Editing an antibody Fv against Csm2

The target is Csm2 from Bacillaceae, a small subunit of type III-A CRISPR interference complexes. The site is a mostly helical surface with an adjoining loop, where charged and polar side chains lie beside a patch of proline, leucine and tyrosine.

Target sequence: MEIKTYLNTGYFDESGNYKREIYIDWAKAIASKLKQDKMTSASIRRFYGRVRALSTMFRDEETFQRNKHELQKLIPLVYYSLQRDQANVPESFKDFLEVNVRLAEQSLKDFKAFVDHFQSVVAFFPKEDQKGRN

Starting Fv: VH: DVQLKQSGSSLVQPSQSLSVTCTVSGFSLTSHSVHWVRQSPGKGLEWLGVIFASGNTSYNAAFISRLSITKDNSKSQVFFKMNSLQARDTAIYYCAREALLDGGTGYMDYWGQGTSVTVSS VL: DIQVTQTPSSLSASLGGKVTITCKTSQDVFMFLAWYQHKPGKGPRLLIHYASHLAPGIPSRFSGSGSGRDYSFSISNLEPEDIATYYCLQDLLPLTFGGGTKLEIK

Structure prediction before any mutation:
């Protein structure tokens, strides 16, 4: 799966519903790729926590459009994090955020899809102390 | 307890090299980056470079041709070497630990005591 | 490289007063700008990070603001302990300090 292009057709199917893939197939594949690229649970949860905080701010489309720069600020933050080893953020996570923020900034409905998708990615992200047991 | 202890003061002749050792305790060089900063009478604080936990480095462009930062993780030591010193390089040289804040921004939280370096004219 | 211009280079103010210091950067630094307090014989102390966020343990009389290339730092209700030199630091590698502002209390 190519992170830069997997969302080229957006979050919605032909019926206007959120694609099943954002919850399952793509979420699993992204989580696996990020873990392979040595992203840590702490780092992914730090970014997800920021996205969740934004979701409480965006109560309607007008508020979203007026305040979507707060979502856009994730992009400079991920580039900042790439400069610093301690952040444990790989380039594949930058790619993930770039394609998702590009969609999510278009509307509140797109942003909500991004929140659900990212939550699913985090849910499939393996914890370091549990991986490889059993 | 986090500490950064630096080698003592130096008097350096023009065109000679400066070496400063920063010995750390209370944390691992494999988990924290270490920065080098100097304070001079004419310019105040000036960032010189960083060595990352990984061992990679980033330098101030004005110093990159004459500055080398290395480390020995097993000895908990960071080594600062600067060549071709001139009178304008007279300053107090510091090493400093980087820490991450909530939200993922970094800052220099613990500093060495400083190494006073005088370059005779 | 990103250049940082800090003004003024020195300030004199009364106890209980307010001062404001500014930093301009040659490029947008996307709020990655910090403010440090430096006293002789001690290492610099972080006051503000991400342009406006107080560092842990720093009282709210310190504040920061700004975006893009233009950033400000203020101290309200000046206390004797605030006598120091203040620096902004643009926080994108390679890092750049501002020239500093020496604060005196008269």
């Amino acid at each position: 799966m190519e992170i830069k292009t997997y969302l080229n057709t957006g979050y919605f199917d032909e019926s206007g519903n959120y694609k099943r893939e954002i919850y399952i197939d793509w979420a699993k594949a992204i989580a696996s790729k990020l873990k392979q690229d040595k992203m840590t649970s702490a780092s992914i949860r730090r970014f997800y926590g920021r996205v969740r905080a934004l979701s409480t701010m965006f109560r309607d489309e007008e508020t979203f459009q007026r305040n979507k720069h707060e979502l856009q600020k994730l992009i400079p933050l991920v580039y900042y994090s790439l400069q610093r080893d301690q952040a444990n953020v790989p380039e594949s996570f930058k790619d993930f955020l770039e394609v998702n923020v590009r969609l999510a900034e278009q509307s509140l409905k797109d942003f909500k899809a991004f929140v659900d998708h990212f939550q699913s990615v985090v849910a499939f992200f393996p914890k370091e102390d549990q991986k490889g047991r059993n | 307890d986090v500490q950064l202890k630096q080698s003592g003061s130096s008097l350096v002749q023009p065109s000679q090299s400066l070496s400063v050792t920063c010995t750390v305790s209370g944390f691992s060089l494999t988990s924290h980056s270490v920065h080098w900063v100097r304070q001079s009478p004419g310019k105040g604080l000036e960032w010189l470079g960083v060595i990352f936990a990984s061992g990679n480095t980033s330098y101030n462009a004005a110093f990159i041709s004459r500055l080398s930062i290395t480390k020995d993780n097993s000895k908990s030591q960071v080594f600062f070497k600067m060549n071709s010193l001139q009178a304008r390089d007279t300053a107090i040289y510091y090493c400093a630990r980087e820490a991450l804040l909530d939200g993922g921004t970094g800052y220099m939280d613990y500093w060495g005591q400083g190494t006073s370096v005088t370059v005779s004219s | 490289d990103i250049q940082v211009t800090q003004t003024p280079s020195s300030l004199s103010a009364s106890l209980g007063g307010k001062v404001t210091i500014t930093c301009k950067t040659s490029q947008d630094v996307f709020m990655f700008l910090a403010w440090y307090q430096h006293k002789p014989g001690k290492g610099p102390r972080l006051l503000i990070h991400y342009a406006s966020h107080l560092a842990p343990g720093i009282p709210s009389r310190f504040s920061g603001s700004g975006s893009g290339r233009d950033y400000s730092f203020s101290i309200s209700n000046l206390e004797p302990e605030d006598i120091a030199t203040y620096y902004c630091l643009q926080d994108l590698l390679p890092l750049t300090f501002g020239g500093g502002t020496k604060l005196e209390i008269k």

Every structure and binding effect described here is computed rather than measured. Heavy and light chain residues carry the prefixes H: and L:, target residues have none, and numbering is sequential along each chain.

In the starting model, the light chain covers P76, L77, Y80 and Q83. H:E98 and L:D91 form salt bridges with R84, and the heavy chain meets the loop residues D85 and Q86. Each round edits the incumbent, the best design so far.

1. H:S31A removes a CDR-H1 hydroxyl at a position that grazes Q86, and L:F30L replaces the CDR-L1 ring resting on P76. With these edits, the complex is predicted to form less readily, and the starting design stays. The variant cannot be placed reliably on the target. Flat rings often stack well against proline, so leucine may be a poorer partner, but either edit could be responsible.

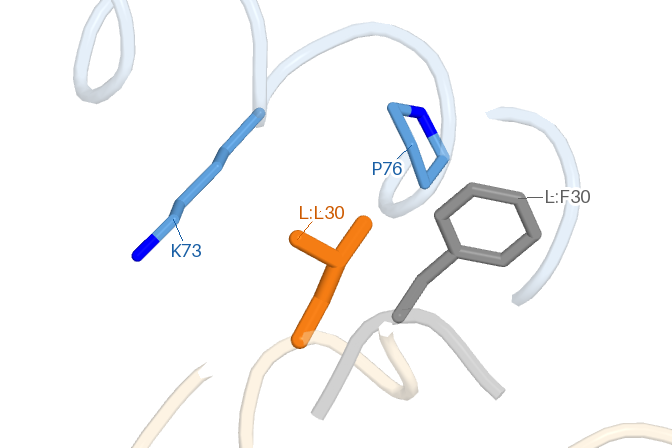
L:F30L near K73 and P76, with the old side chain in gray, the new one in orange and target residues in blue. Each close-up shows one of several predicted models, with close polar atoms joined by dashes; the text counts only contacts that most of the models share.

2. H:S54D changes a CDR-H2 serine that hydrogen-bonds to D85, and H:G103V changes a CDR-H3 glycine lying just within reach of R46 and R50. The pair is expected to lower affinity and is dropped. No dependable structure emerges. Aspartate may repel D85, and branched valine may restrict a loop shape that glycine allows.

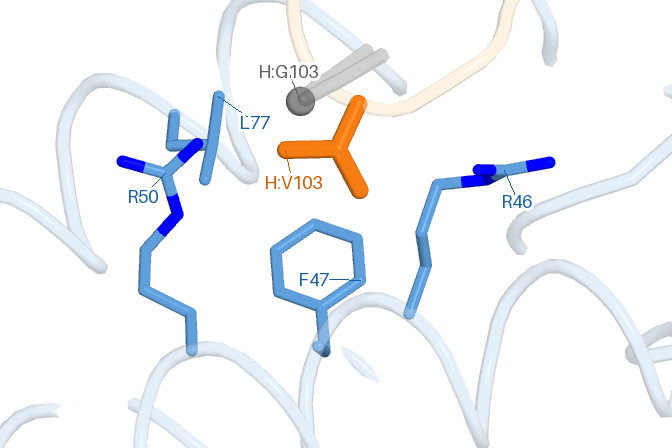
H:G103V with R46, F47, R50 and L77 of the target.

3. L:L93D and L:L95I both alter CDR-L3, where L:L93 lies against Q83 and makes a backbone hydrogen bond to it, and L:L95 brushes R84. Under these edits, predicted affinity goes down sharply, and neither is kept. The new contacts are uncertain. Putting a charge where a nonpolar side chain meets the target seems the likelier cause, although the edits are not separated.

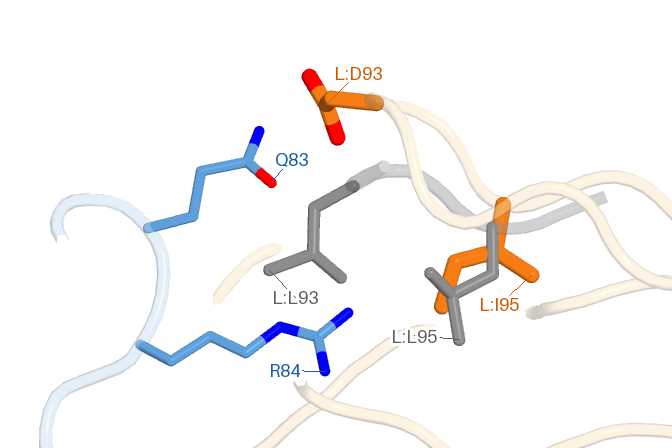
L:L93D and L:L95I beside Q83 and R84, overlaid on the incumbent's pose.

4. L:F32V shrinks the CDR-L1 phenylalanine that spans P76, L77 and Y80. If the binder takes this edit, the complex is expected to form far less readily, so the incumbent stands. The model settles on no clear arrangement. Valine is also hydrophobic, but it is probably too short to cover the patch that the ring covers.

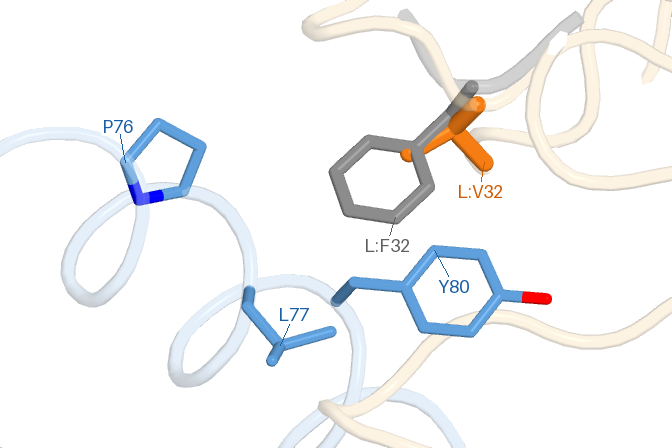
L:F32V with P76, L77 and Y80, superimposed on the incumbent's pose.

5. H:G106A adds a methyl group to a CDR-H3 glycine whose backbone hydrogen-bonds to Y80, while L:F32I replaces the ring over P76, L77 and Y80. Together they are expected to lower affinity greatly, and both are discarded. Without a trustworthy structure, this round alone cannot distinguish crowding in the heavy chain loop from lost packing in the light chain.

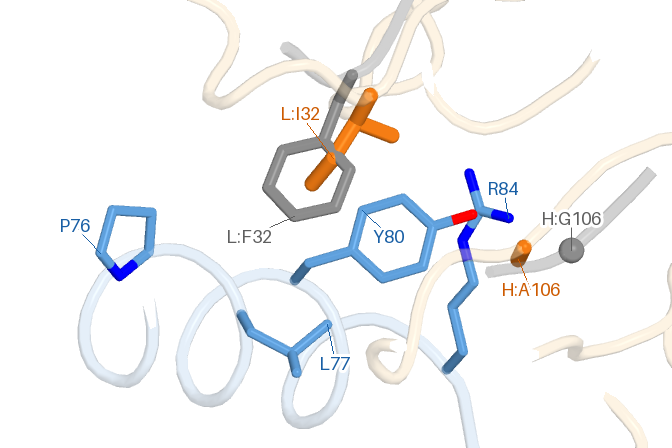
L:F32I and H:G106A among P76, L77, Y80 and R84, laid onto the incumbent's pose.

6. L:F32I now comes alone, changing the same contact with P76, L77 and Y80. Predicted affinity again goes down steeply, and phenylalanine stays. The geometry remains unresolved, but this edit suffices to explain round 5, leaving the effect of H:G106A unknown. With both valine and isoleucine faring badly, the patch appears to need a broad, flat face that branched aliphatic side chains cannot supply.

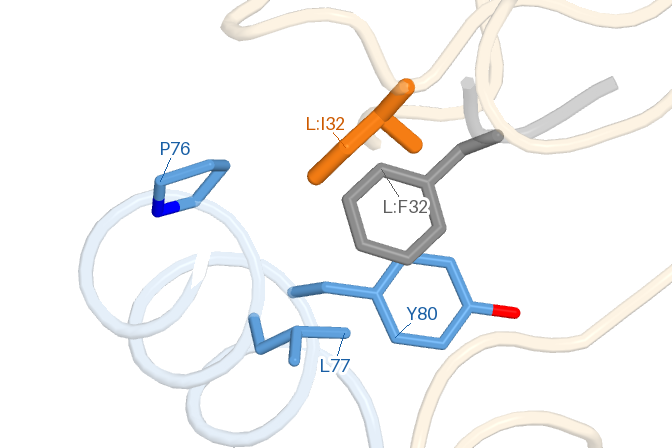
L:F32I next to P76, L77 and Y80.

7. L:L93I swaps the leucine against Q83 for its isomer. With this edit, the complex is predicted to form more readily, and the variant becomes the incumbent. L:I93 keeps the backbone hydrogen bond and the packing at Q83, and also reaches R84. Branching closer to the backbone probably puts nonpolar bulk where the arginine can lean on it. Even a charged residue offers carbon atoms for this kind of contact.

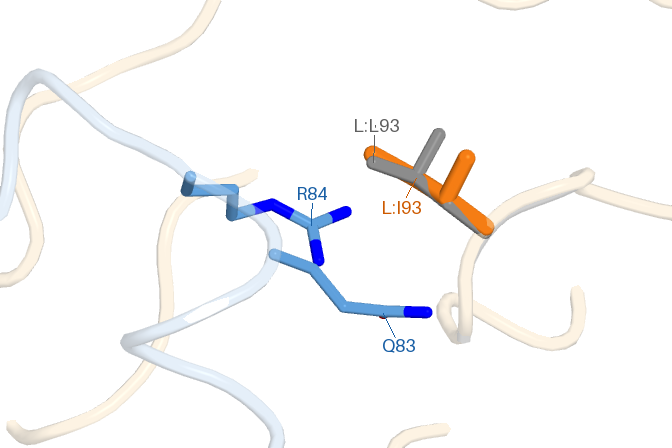
L:L93I alongside Q83 and R84.

8. H:G106K puts a long, positive side chain on the glycine whose backbone bonds to Y80. The edit is expected to raise affinity, and it joins L:L93I in the incumbent. H:K106 retains the backbone bond, lies along R84 and D85, and forms a salt bridge with D85. The binder also shifts: H:F52 gains contact with Q86, and H:S54 and H:N56 hydrogen-bond to it, while the H:S33 side chain loses its bond to Q86 and H:S54 loses its bonds to D85. The new charge pair and packing plausibly drive the gain, though the rearrangement may contribute.

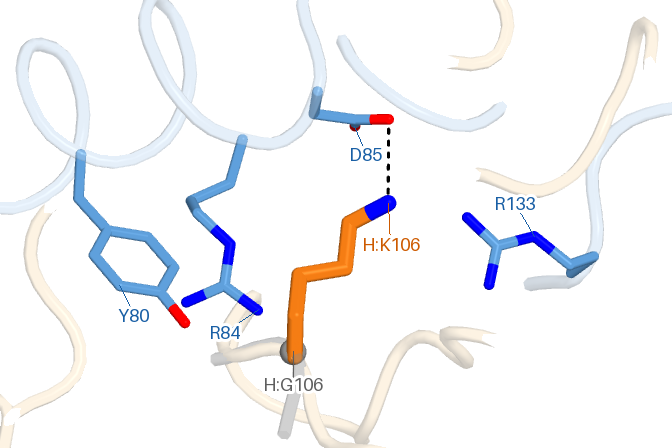
H:G106K with Y80, R84, D85 and R133.

9. H:E98Y replaces the CDR-H3 glutamate paired with R84, and L:L92R replaces a leucine now only skimming Y80 and Q83. Under these edits, computed affinity goes down a long way, and the incumbent is unchanged. No reliable complex is obtained. Removing a negative partner of R84 while adding a positive charge nearby probably suits this arginine poorly, but the cost of each edit is unknown.

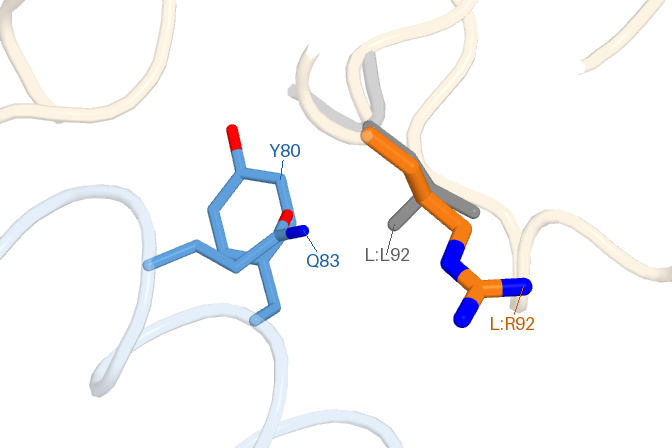
L:L92R near Y80 and Q83, overlaid on the incumbent's pose.

10. H:N56K changes the CDR-H2 asparagine that hydrogen-bonds to Q86, and L:F30H changes the ring on P76. If the binder takes both, the complex is expected to form more readily, so both are carried forward. H:K56 has only a glancing contact with Q86, while L:H30 still rests on P76. Histidine preserves a flat ring, unlike the leucine of round 1, but these contacts do not explain the gain, and neither edit can take sole credit.

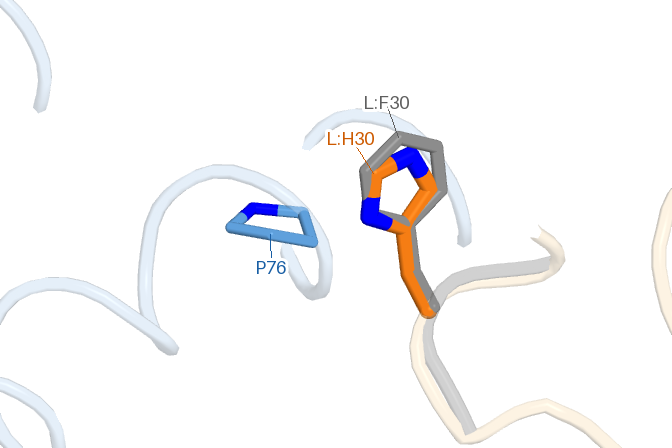
L:F30H beside P76.

11. H:L101F enlarges a CDR-H3 leucine that has no consistent contact with the target. It is expected to lower affinity and is set aside. The ring only grazes R46. Elsewhere, H:F52 picks up Q83 and R84, while L:L95 loses its packing against R84. The added bulk may disturb neighboring contacts while offering little of its own.

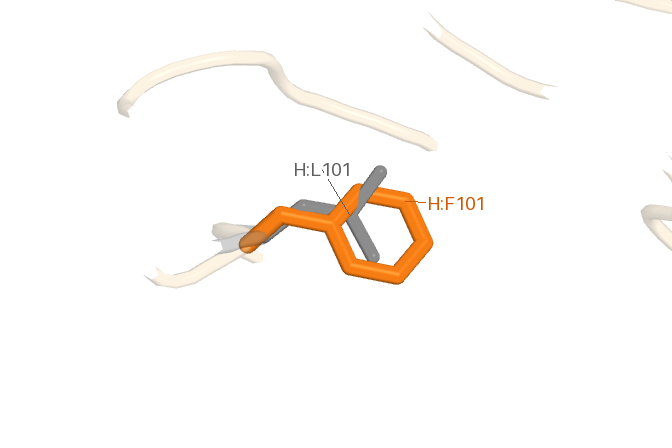
H:L101F, with no target residue close enough to be drawn.

12. L:F32R replaces the ring across P76, L77 and Y80, and L:D91G removes the side chain of an aspartate that holds R84 by a salt bridge and a backbone hydrogen bond. Predicted affinity goes down heavily, and the pair is rejected. The binder's placement is uncertain. Either change could be costly, since one puts a charge on a nonpolar patch and the other takes a countercharge from R84.

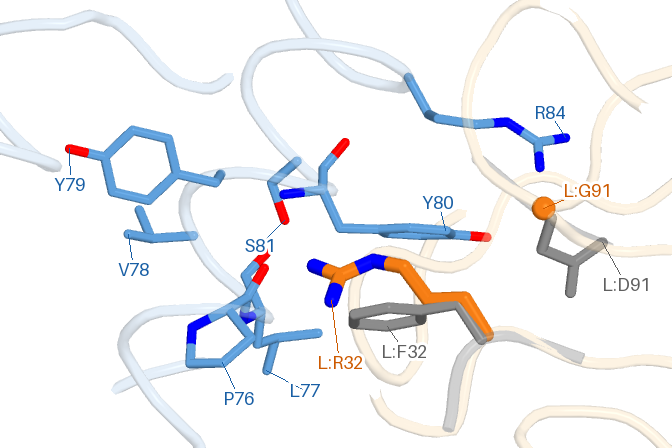
L:F32R and L:D91G laid onto the incumbent's pose, with target residues including P76, L77, Y80 and R84.

13. H:K106E reverses the charge of the lysine that contacts Y80 and R84 and pairs with D85. With this edit, the complex is predicted to form less readily, so lysine stays. Glutamate keeps the backbone bond to Y80 and the contact with R84, but loses the salt bridge and the packing against Y80 and D85. H:F52 moves from Q86 to Q83 and R84, L:D91 gains a hydrogen bond to Y80, and L:L95 loses its packing with R84. Together with round 8, this suggests that a positive charge facing D85 matters beyond simply filling the space.

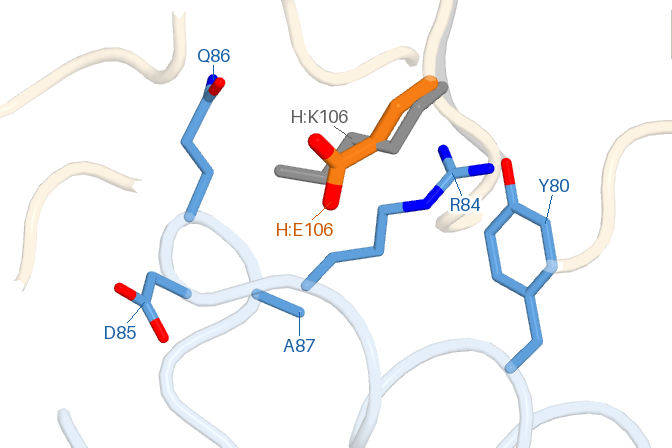
H:K106E with Y80, R84, D85 and Q86.

14. H:G103F adds a ring to the glycine whose backbone now hydrogen-bonds to R50. The edit is expected to leave affinity about intact, and the incumbent keeps its place. Phenylalanine lies against R50 in place of that bond, L:D91 gains a hydrogen bond to Y80, and L:H30 loses its contact with P76. Gains and losses seem to cancel. Since a large residue fits here, size alone at this position is unlikely to explain round 2.

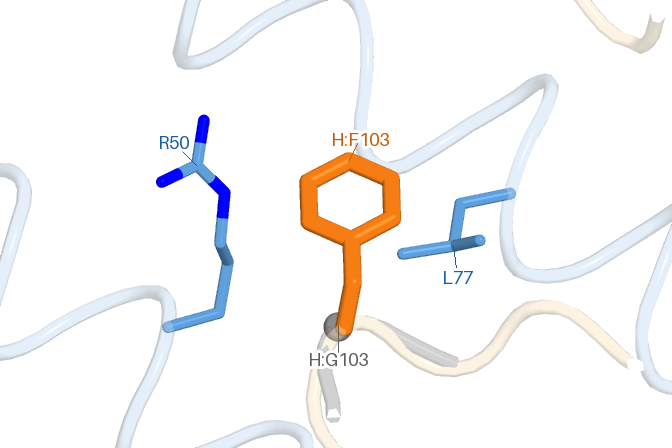
H:G103F near R50 and L77.

15. H:H35W enlarges a CDR-H1 histidine in marginal contact with R84. Under this edit, modelled affinity goes down sharply, and histidine is retained. The variant finds no convincing fit. Tryptophan may crowd the residues around R84 or disturb the junction of the two variable domains, so a faint contact need not mean spare room.

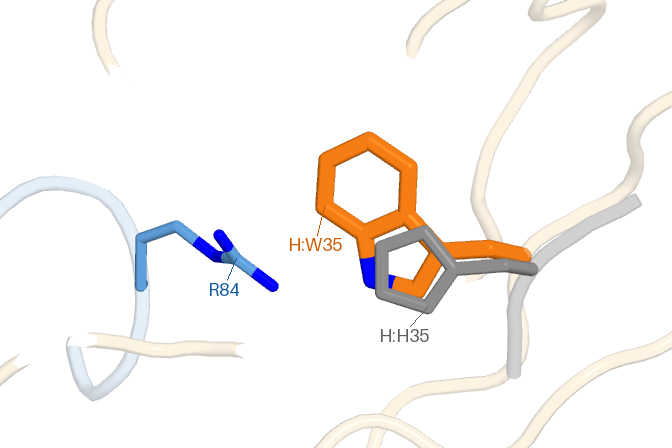
H:H35W beside R84, superimposed on the incumbent's pose.

16. H:G104F changes a CDR-H3 glycine lightly touching R46, L77, Y80 and S81, and L:F32W enlarges the ring over P76, L77 and Y80. With both, the complex is predicted to form far less readily, and neither is adopted. H:F104 meets R46, F47 and L77. L:W32 keeps the old contacts and adds a hydrogen bond to the P76 backbone, while H:T105 loses its packing against Y80. The contacts do not account for so large a drop, though strain from either bulky ring is possible.

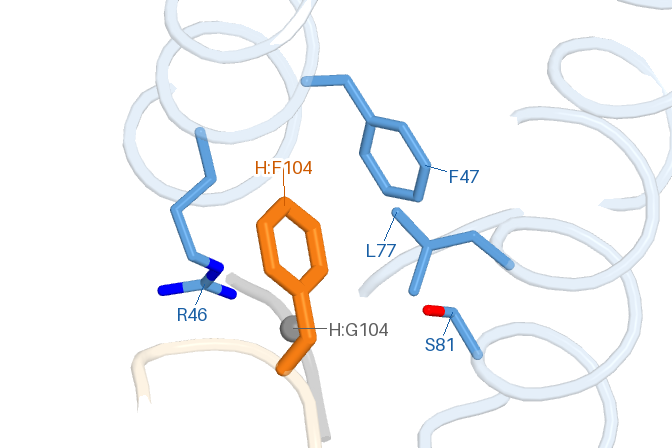
H:G104F among R46, F47, L77 and S81.

17. L:I93Q puts a polar amide in place of the isoleucine that lies against Q83 and R84 and bonds to Q83 through its backbone. The edit is expected to lower affinity greatly, and isoleucine remains. The new contacts cannot be assigned with confidence. Read with rounds 3 and 7, the result suggests that this position needs a nonpolar side chain despite its polar neighbors on the target.

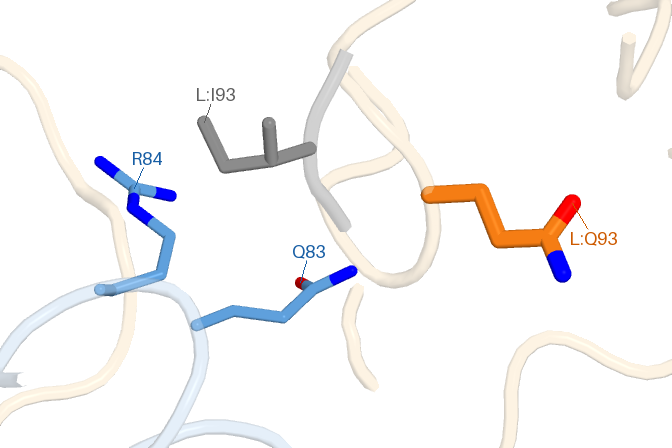
L:I93Q with Q83 and R84, overlaid on the incumbent's pose.

The best design overall is the incumbent from round 10, carrying H:N56K, H:G106K, L:F30H and L:L93I. It is predicted to bind far better than the starting Fv, and its interface is modelled with confidence.

Final Fv: VH: DVQLKQSGSSLVQPSQSLSVTCTVSGFSLTSHSVHWVRQSPGKGLEWLGVIFASGKTSYNAAFISRLSITKDNSKSQVFFKMNSLQARDTAIYYCAREALLDGGTKYMDYWGQGTSVTVSS VL: DIQVTQTPSSLSASLGGKVTITCKTSQDVHMFLAWYQHKPGKGPRLLIHYASHLAPGIPSRFSGSGSGRDYSFSISNLEPEDIATYYCLQDLIPLTFGGGTKLEIK

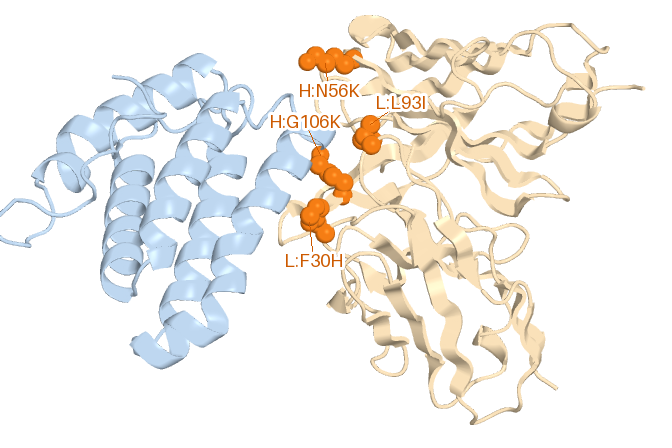
The whole final complex, with the target in pale blue, the binder in pale orange and side chains that differ from the start as orange spheres.

The predictions favor a binder centered on Y80, R84 and their neighbors. They favor phenylalanine at L:32 across P76, L77 and Y80, isoleucine at L:93 against Q83 and R84, and lysine at H:106, bonding to Y80 through its backbone and pairing with D85. The acidic H:E98 and L:D91 are worth keeping opposite R84, although neither is edited alone. Around this core, L:H30 covers P76, H:T105 meets Y80, L:L95 flanks R84, H:F52 and H:S54 hold Q86, and H:L100 and H:G103 reach R46 and R50, respectively.

The predictions disfavor valine or isoleucine at L:32, polar side chains at L:93, a negative charge at H:106, and larger aromatic residues at H:35 or H:101. They also argue against enlarging H:104 and L:32 together. On this surface, matched charge and closely fitting shape are expected to help more than added bulk.